# Designing a minibinder against a PEGA domain-containing protein

The target is a PEGA domain-containing protein from a Verrucomicrobiales bacterium, and the sequence used may be just one domain of it.

Target sequence: MILSLTEQEQLDLYRFLAELGKAGPFDATKTGVARTWRLLPGTHRVEQYGIEKIVQEGFEKKWSNHVLGAGNNAGWKLLPARVNGDLPAEDITELTAVGRHVGLVHVFAGTHFEKQKAGNVTFKLPAGVKADAWIDGKPLGRANAFTAEVVAGKHRMVLRLDAKALPKALRLESDSVVFLNE

The binder is a three-helix protein of 63 residues.

Starting binder: ENQMLRDFDASLQAQPPDAALKARLERGRPELVEFARDRGLEQNPIIQEAFSIIDRHIRRASQ

A model of the two together, with the target as the first chain:
Amino acid sequence: MILSLTEQEQLDLYRFLAELGKAGPFDATKTGVARTWRLLPGTHRVEQYGIEKIVQEGFEKKWSNHVLGAGNNAGWKLLPARVNGDLPAEDITELTAVGRHVGLVHVFAGTHFEKQKAGNVTFKLPAGVKADAWIDGKPLGRANAFTAEVVAGKHRMVLRLDAKALPKALRLESDSVVFLNE
Amino acid sequence: ENQMLRDFDASLQAQPPDAALKARLERGRPELVEFARDRGLEQNPIIQEAFSIIDRHIRRASQ
Repeated sequence: MILSLTEQEQLDLYRFLAELGKAGPFDATKTGVARTWRLLPGTHRVEQYGIEKIVQEGFEKKWSNHVLGAGNNAGWKLLPARVNGDLPAEDITELTAVGRHVGLVHVFAGTHFEKQKAGNVTFKLPAGVKADAWIDGKPLGRANAFTAEVVAGKHRMVLRLDAKALPKALRLESDSVVFLNE
Repeated sequence: ENQMLRDFDASLQAQPPDAALKARLERGRPELVEFARDRGLEQNPIIQEAFSIIDRHIRRASQ
């Protein structure tokens, strides 16, 4: 068979070309930033389902439309960040249809990271941006920066954003973890 | 995969062929070289087509 791209190589190239194809600054060199996000529209029905369940269940979980009210394709939706590591509000809005869903209150944004050795992890959002956060379903509260202690291995982080006050760009940085492209 | 390349080409085609487009593509081209080298994809036909698209639009923006 003639050479093809693996799924990861396709995603990486897609991210590169999507950023290069749009007007504005181009910066492919940032490390220590989350690049693979999964988004879930936080309708009133999502809130009634239970935030504890939402943040504890994996991003593969699908729900019926009447449970989450997110249309026929209810569930977490993949959204790659731009190559520079920013996830612009425009991209979030396009994917989640913020403003077209009756009762949309929040947007949940999830990502995976790995910690090689048990210990403290730290995360930062852009200046002036606050969000509620969870790691593996454990609440961290509402802040601009987060510290937690985790065991070695793969972990799941979820942010809850106000749908009517999305940051200009979502960006999650850490120099204590490896963000995964899962 | 070909849809990704067609979408990329279309997004560049929709932009005016001006100095800003040229500068962005000239900034991005060495980054794609590095992307390909880091992953062992220098000879991959999809990567070569991405280079071809970039080079065509640099020429278009240089006229």

The starting site centres on a target helix whose Leu13, Phe16, Leu17 and Leu20 offer a hydrophobic surface. All structures and binding effects here are predictions drawn from modelled interfaces, not measurements. Each variant is built on the best design so far and compared with it, and every swap is in the binder.

## 1. Leu32 to Arg

Leu32 to Arg lowers predicted affinity. In helix 2, the leucine rests against the target's Phe16, whereas the arginine variant cannot be placed reliably. A charge probably suits this hydrophobic spot poorly, and the starting design stays.

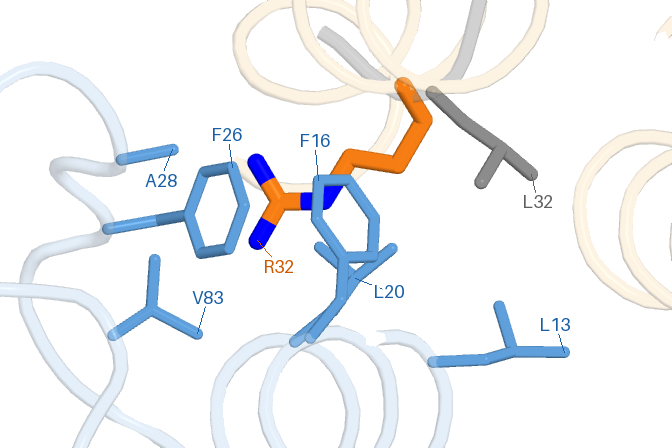
Leu32 to Arg, overlaid on the earlier pose near the target's Phe16, with the old side chain gray, the new one orange and target residues blue. In every panel, a dashed line is a polar contact in that particular model; the text goes by what most predictions agree on, which may be fewer bonds.

## 2. Ala20 to Val, Leu41 to Glu, Ile46 to Val

Predicted affinity is higher with Ala20 to Val, Leu41 to Glu and Ile46 to Val. In helix 2, Val20 reaches the target's Leu78, Asn181 and Glu182, where alanine had no lasting contact. Loop residue 41 trades the target's Glu9 for Ser4 while keeping Leu5, and residue 46 in helix 3 leaves Leu5 and only grazes Leu13.

The pose shifts, bringing binder Ala23 against the target's Leu78 and Pro80. This wider footprint may explain the gain, though no single swap can be credited. All three carry forward.

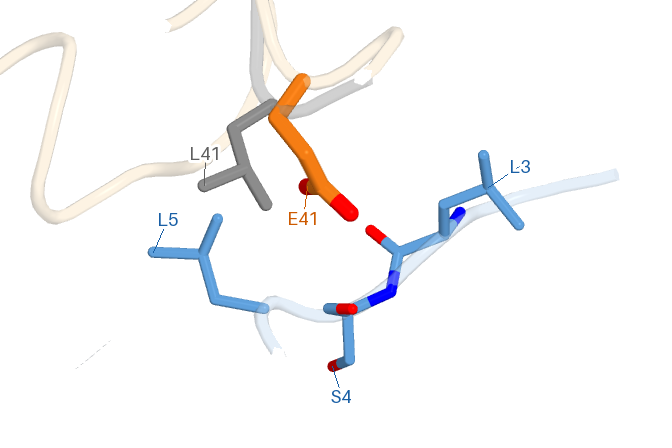
Leu41 to Glu beside the target's Leu3, Ser4 and Leu5, with the old binder overlaid on the new pose.

## 3. Glu1 to Asp, Ala19 to Glu

Glu1 to Asp with Ala19 to Glu gives much higher predicted affinity. Residue 1 has no stable target contact in either form. In helix 2, Ala19 only brushed the target's Leu78, but the longer, acidic Glu19 forms a salt bridge with the target's Arg38. That pairing is the likelier cause, although it is not tested alone. Both swaps are kept.

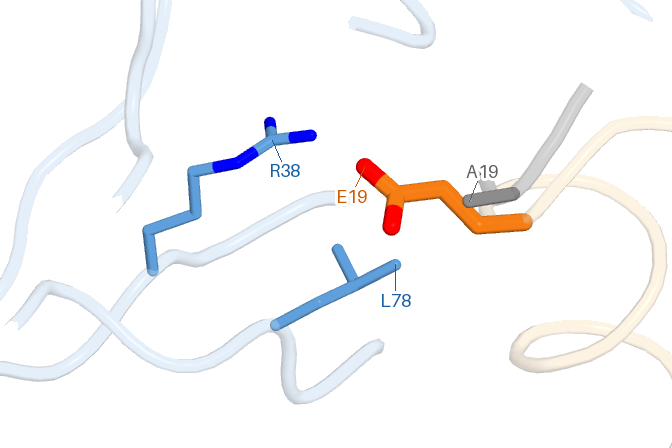
Ala19 to Glu with the target's Arg38 and Leu78.

## 4. Gln15 to Met

With Gln15 to Met, predicted affinity is lower. The loop glutamine hydrogen-bonds to the backbone of the target's Gly21 and lies against its Ala23. Methionine has no amide to donate that bond and touches the target's Asn181 instead. The lost polar anchor may be the cost, and Gln15 stays.

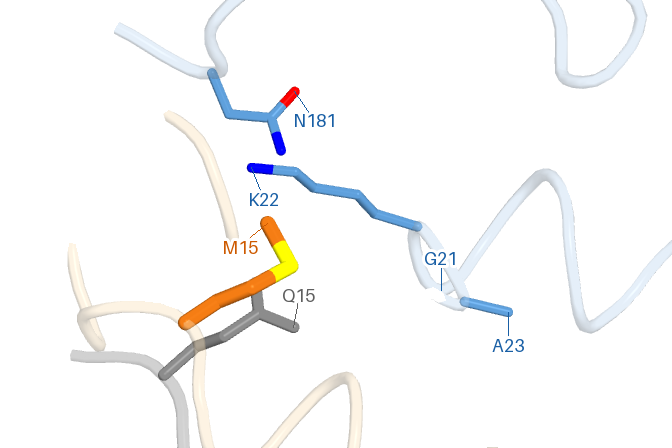
Gln15 to Met near the target's Gly21, Ala23 and Asn181.

## 5. Gln15 to His, Ala23 to Phe, Arg24 to Trp

Combining Gln15 to His, Ala23 to Phe and Arg24 to Trp lowers predicted affinity sharply. His15 bonds to the backbone of the target's Ala23 rather than Gly21, and Phe23 meets the same target residues as alanine, Leu78 and Pro80. Trp24 adds packing and keeps the bond to the target's Leu20 backbone, but loses arginine's bonds to Lys22 and Asn181. Binder Glu19 also loses its salt bridge. The added bulk seems a poor trade for these polar links, and the variant is dropped.

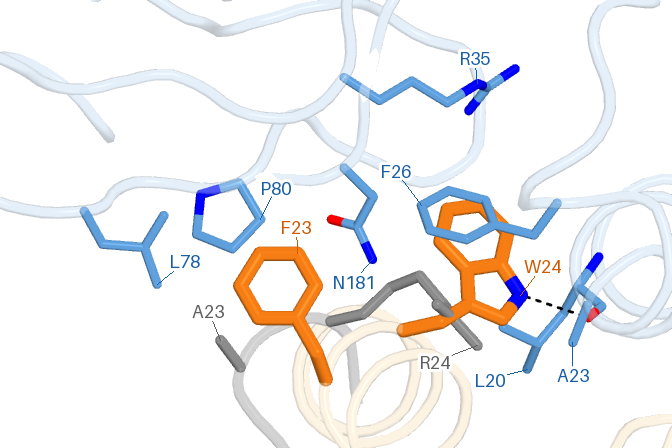
Arg24 to Trp and Ala23 to Phe among the target's Leu20, Arg35, Leu78, Pro80 and Asn181.

## 6. Val20 to Tyr, Glu31 to Gln, Ile54 to Val

Predicted affinity falls far with Val20 to Tyr, Glu31 to Gln and Ile54 to Val, and no dependable pose emerges. Previously, Val20 touched the target's Asn181, Glu31 in helix 2 formed a salt bridge with its Arg82, and Ile54 in helix 3 met its Leu20. Crowding, a lost charge or looser packing could each contribute. None of the swaps is kept.

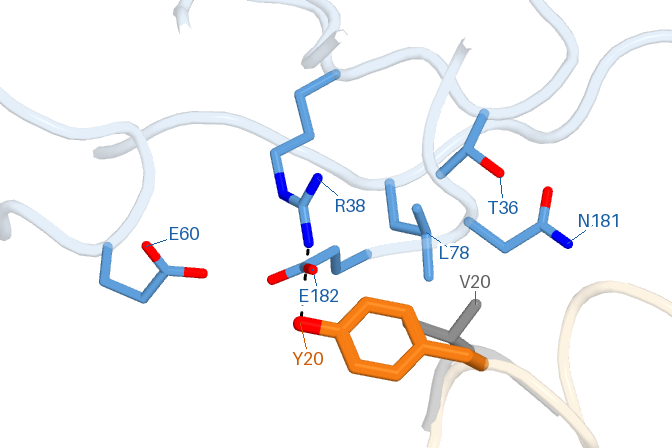
Val20 to Tyr near the target's Thr36, Arg38, Leu78, Asn181 and Glu182.

## 7. Pro45 to Asn, Ile54 to Val

Pro45 to Asn with Ile54 to Val leaves predicted affinity much lower, without a trustworthy pose. Pro45 had no regular target contact, though it may shape the start of helix 3. Valine is shorter than isoleucine and may not reach the target's Leu20. Its presence in this variant and the previous one makes it a suspect, but it is never isolated. Both swaps are discarded.

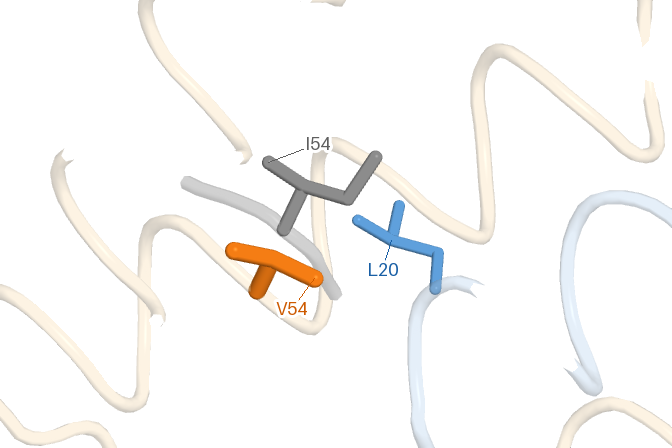
Ile54 to Val beside the target's Leu20, overlaid on the earlier pose.

## 8. Ala23 to Ile, Glu31 to Tyr, Phe35 to Tyr

Ala23 to Ile, Glu31 to Tyr and Phe35 to Tyr together bring a steep drop in predicted affinity, and the binder's placement becomes uncertain. These helix 2 positions had met the target at Leu78 and Pro80, around Arg82, and at Asp12 and Leu13, respectively. Each side chain grows and Glu31's charge disappears, so crowding or the missing salt bridge may be responsible. The variant is set aside.

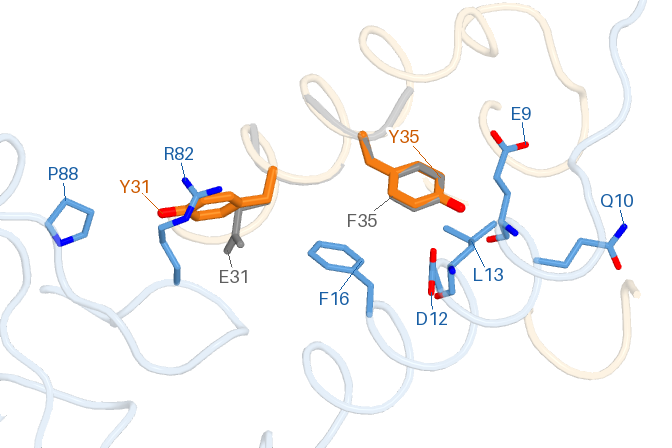
Glu31 to Tyr and Phe35 to Tyr, overlaid on the earlier pose near the target's Asp12, Leu13, Phe16 and Arg82.

## 9. Pro30 to Glu

Pro30 to Glu raises predicted affinity. Neither residue holds a contact with the target, so the effect appears indirect. Proline lacks the backbone NH that helices use for hydrogen bonding, and glutamate may let helix 2 settle better. Elsewhere, binder Asn2 gains a hydrogen bond to the target's Tyr14, and binder Met4 moves from Leu13 to Ala18 on the target. This becomes the best design so far.

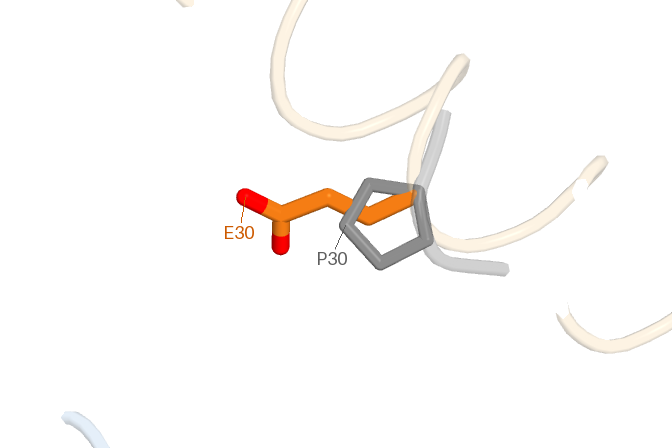
Pro30 to Glu, with no target residue near enough to be drawn.

## 10. Arg27 to Phe

Predicted affinity is far lower after Arg27 to Phe, which yields no convincing pose. From helix 2, the arginine lies along the target's Pro80 and Ala81, hydrogen-bonds to the Pro80 backbone and forms a salt bridge with Asp91. Phenylalanine can supply neither polar interaction, which probably explains the loss. Arg27 stays.

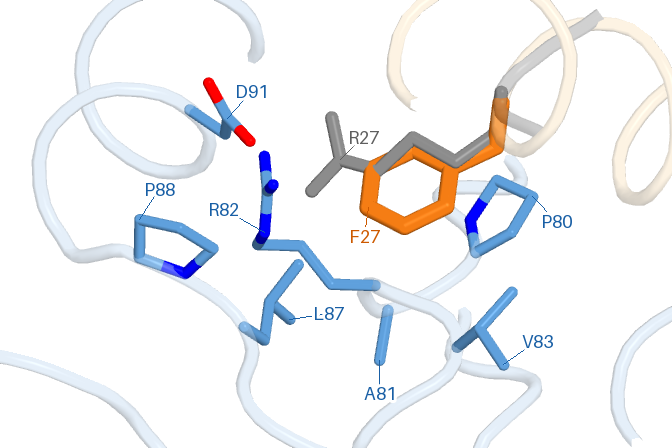
Arg27 to Phe, overlaid on the earlier pose near the target's Pro80, Ala81 and Asp91.

## 11. Glu31 to Lys

Glu31 to Lys cuts predicted affinity heavily and leaves the pose unresolved. The glutamate sits against the target's Phe16, pairs with its Arg82 and accepts a hydrogen bond from its Val83 backbone. Lysine cannot accept that bond and would bring a positive charge toward Arg82. Glu31 is retained, and its acid group looks important, consistent with variants 6 and 8.

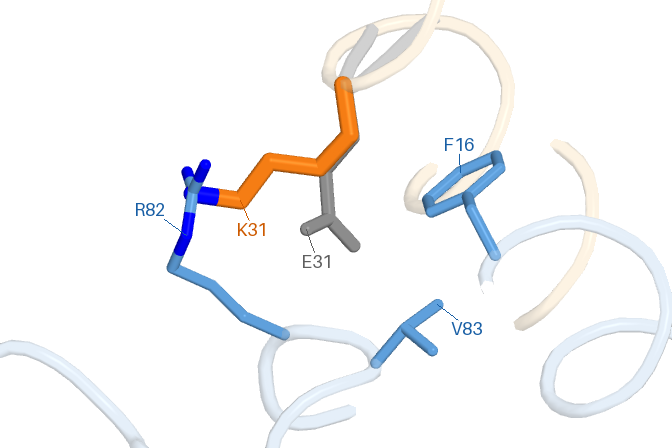
Glu31 to Lys, overlaid on the earlier pose beside the target's Phe16, Arg82 and Val83.

## 12. Met4 to Leu

Swapping Met4 to Leu gives lower predicted affinity. In helix 1, methionine spans the target's Tyr14, Leu17 and Ala18, while leucine no longer reaches Ala18. The longer, more flexible chain seems to fit this surface better, so Met4 stays.

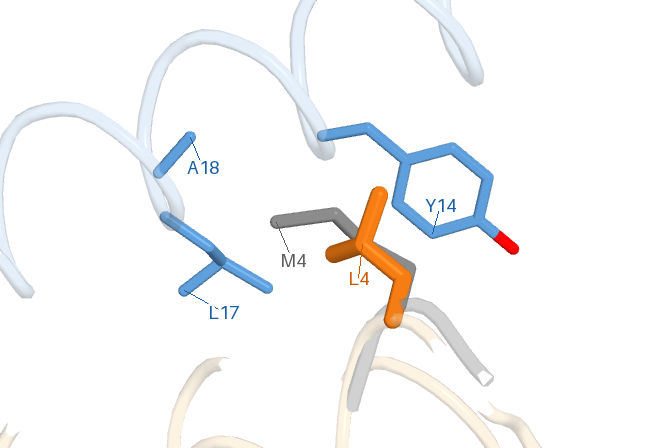
Met4 to Leu against the target's Tyr14, Leu17 and Ala18.

## 13. Glu34 to Lys, Arg39 to Gln

With Glu34 to Lys and Arg39 to Gln in helix 2, predicted affinity is much lower. Glu34 paired with the target's Arg82, but lysine finds no steady partner. Gln39 still touches the target's Glu9, without arginine's salt bridge. Binder Glu31 also loses its salt bridge to Arg82. Poorer charge matching is the likely cause, and neither swap is kept.

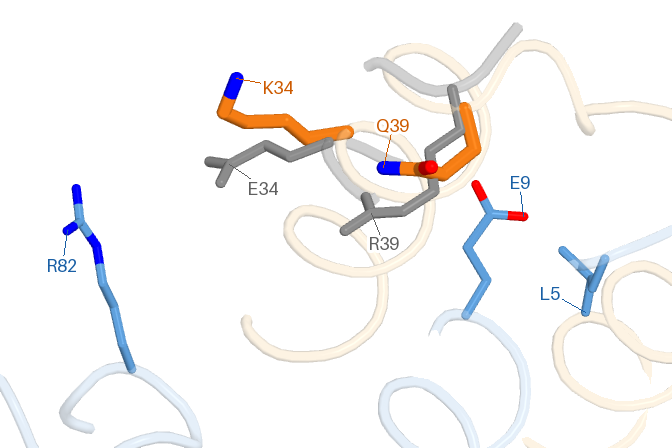
Arg39 to Gln and Glu34 to Lys with the target's Leu5, Glu9 and Arg82.

## 14. Val20 to Glu, Glu41 to Leu

A large fall in predicted affinity follows Val20 to Glu and Glu41 to Leu. The pose shifts, and residue 20 leaves the target's Asn181 and Glu182 to bond with its Gly24 backbone, perhaps repelled by Glu182. Leu41 touches the target's Leu5 and Glu9 but gives up Leu3 and glutamate's hydrogen bond to the Ser4 backbone. Either change could matter, and both are dropped.

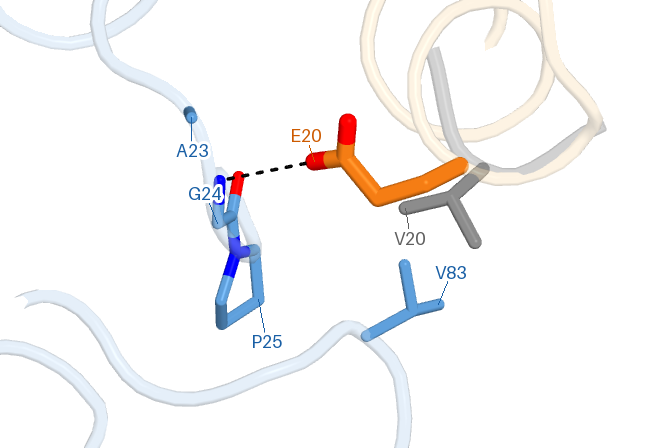
Val20 to Glu near the target's Ala23, Gly24 and Pro25, with the old binder overlaid on the new pose.

## 15. Met4 to Ala, Glu19 to Ile, Arg27 to Met

Met4 to Ala, Glu19 to Ile and Arg27 to Met produce far lower predicted affinity. Ala4 reaches only the target's Tyr14. Ile19 abandons the Arg38 salt bridge for a target patch around Leu79 and Leu95, while Met27 exchanges the bonds to Pro80 and Asp91 for the target's Phe26 and Val83. The new hydrophobic contacts apparently cannot offset these losses, and the variant is not carried forward.

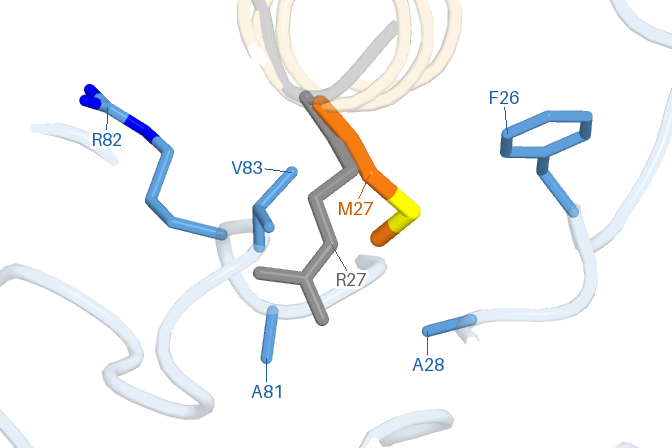
Arg27 to Met near the target's Phe26, Ala81 and Val83, with the old binder overlaid on the new pose.

## 16. Glu31 to Pro, Leu32 to Val, Glu34 to Lys

Predicted affinity drops steeply with Glu31 to Pro, Leu32 to Val and Glu34 to Lys. Pro31 and Val32 still touch the target's Phe16, but the salt bridges to its Arg82 and the bond to its Val83 backbone are gone. Those losses probably dominate, and proline may also distort helix 2. The swaps are discarded.

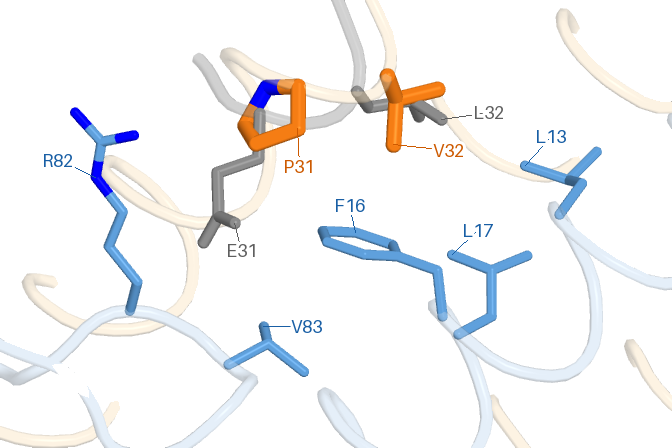
Glu31 to Pro and Leu32 to Val near the target's Phe16, Arg82 and Val83.

## The final design

The best design overall is variant 9, with a confidently modelled interface and much higher predicted affinity than the start. It carries Glu1 to Asp, Ala19 to Glu, Ala20 to Val, Pro30 to Glu, Leu41 to Glu and Ile46 to Val.

Final binder: DNQMLRDFDASLQAQPPDEVLKARLERGREELVEFARDRGEEQNPVIQEAFSIIDRHIRRASQ

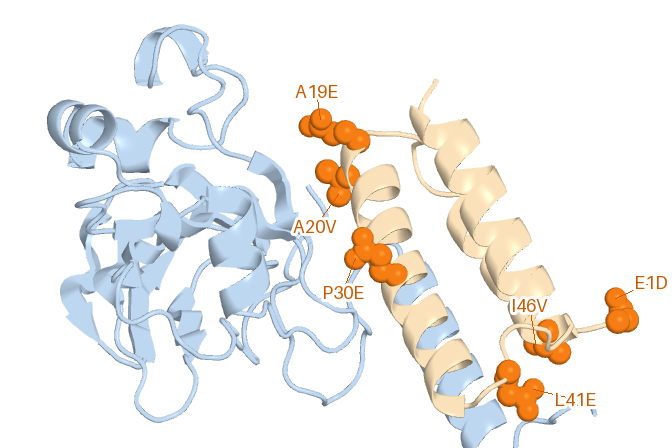
The final complex, with the target pale blue, the binder pale orange and side chains that differ from the start as orange spheres.

## What this target wants from a binder

The predictions favor a hydrophobic centre bordered by matched charges. Binder Met4, Phe8, Leu25, Leu32, Phe35 and Ile54 cover the target's helix, with single swaps supporting methionine at 4 and leucine at 32.

The clearest polar preferences are binder Arg27, facing the target's Pro80 and Asp91, and binder Glu31, facing its Arg82 and Val83. Binder Gln15 appears useful for bonding to the target's backbone, as do Arg24 and Glu41 on less direct evidence. Combined swaps also point to acids at binder positions 19 and 34 for the target's Arg38 and Arg82, arginine at 39 for its Glu9, and compact side chains at 20 and 23.

The predictions disfavor positive charge facing the target's Arg82, arginine at binder position 32, and hydrophobic replacements for these polar anchors. Away from the interface, they prefer glutamate to proline at position 30 in the binder's second helix.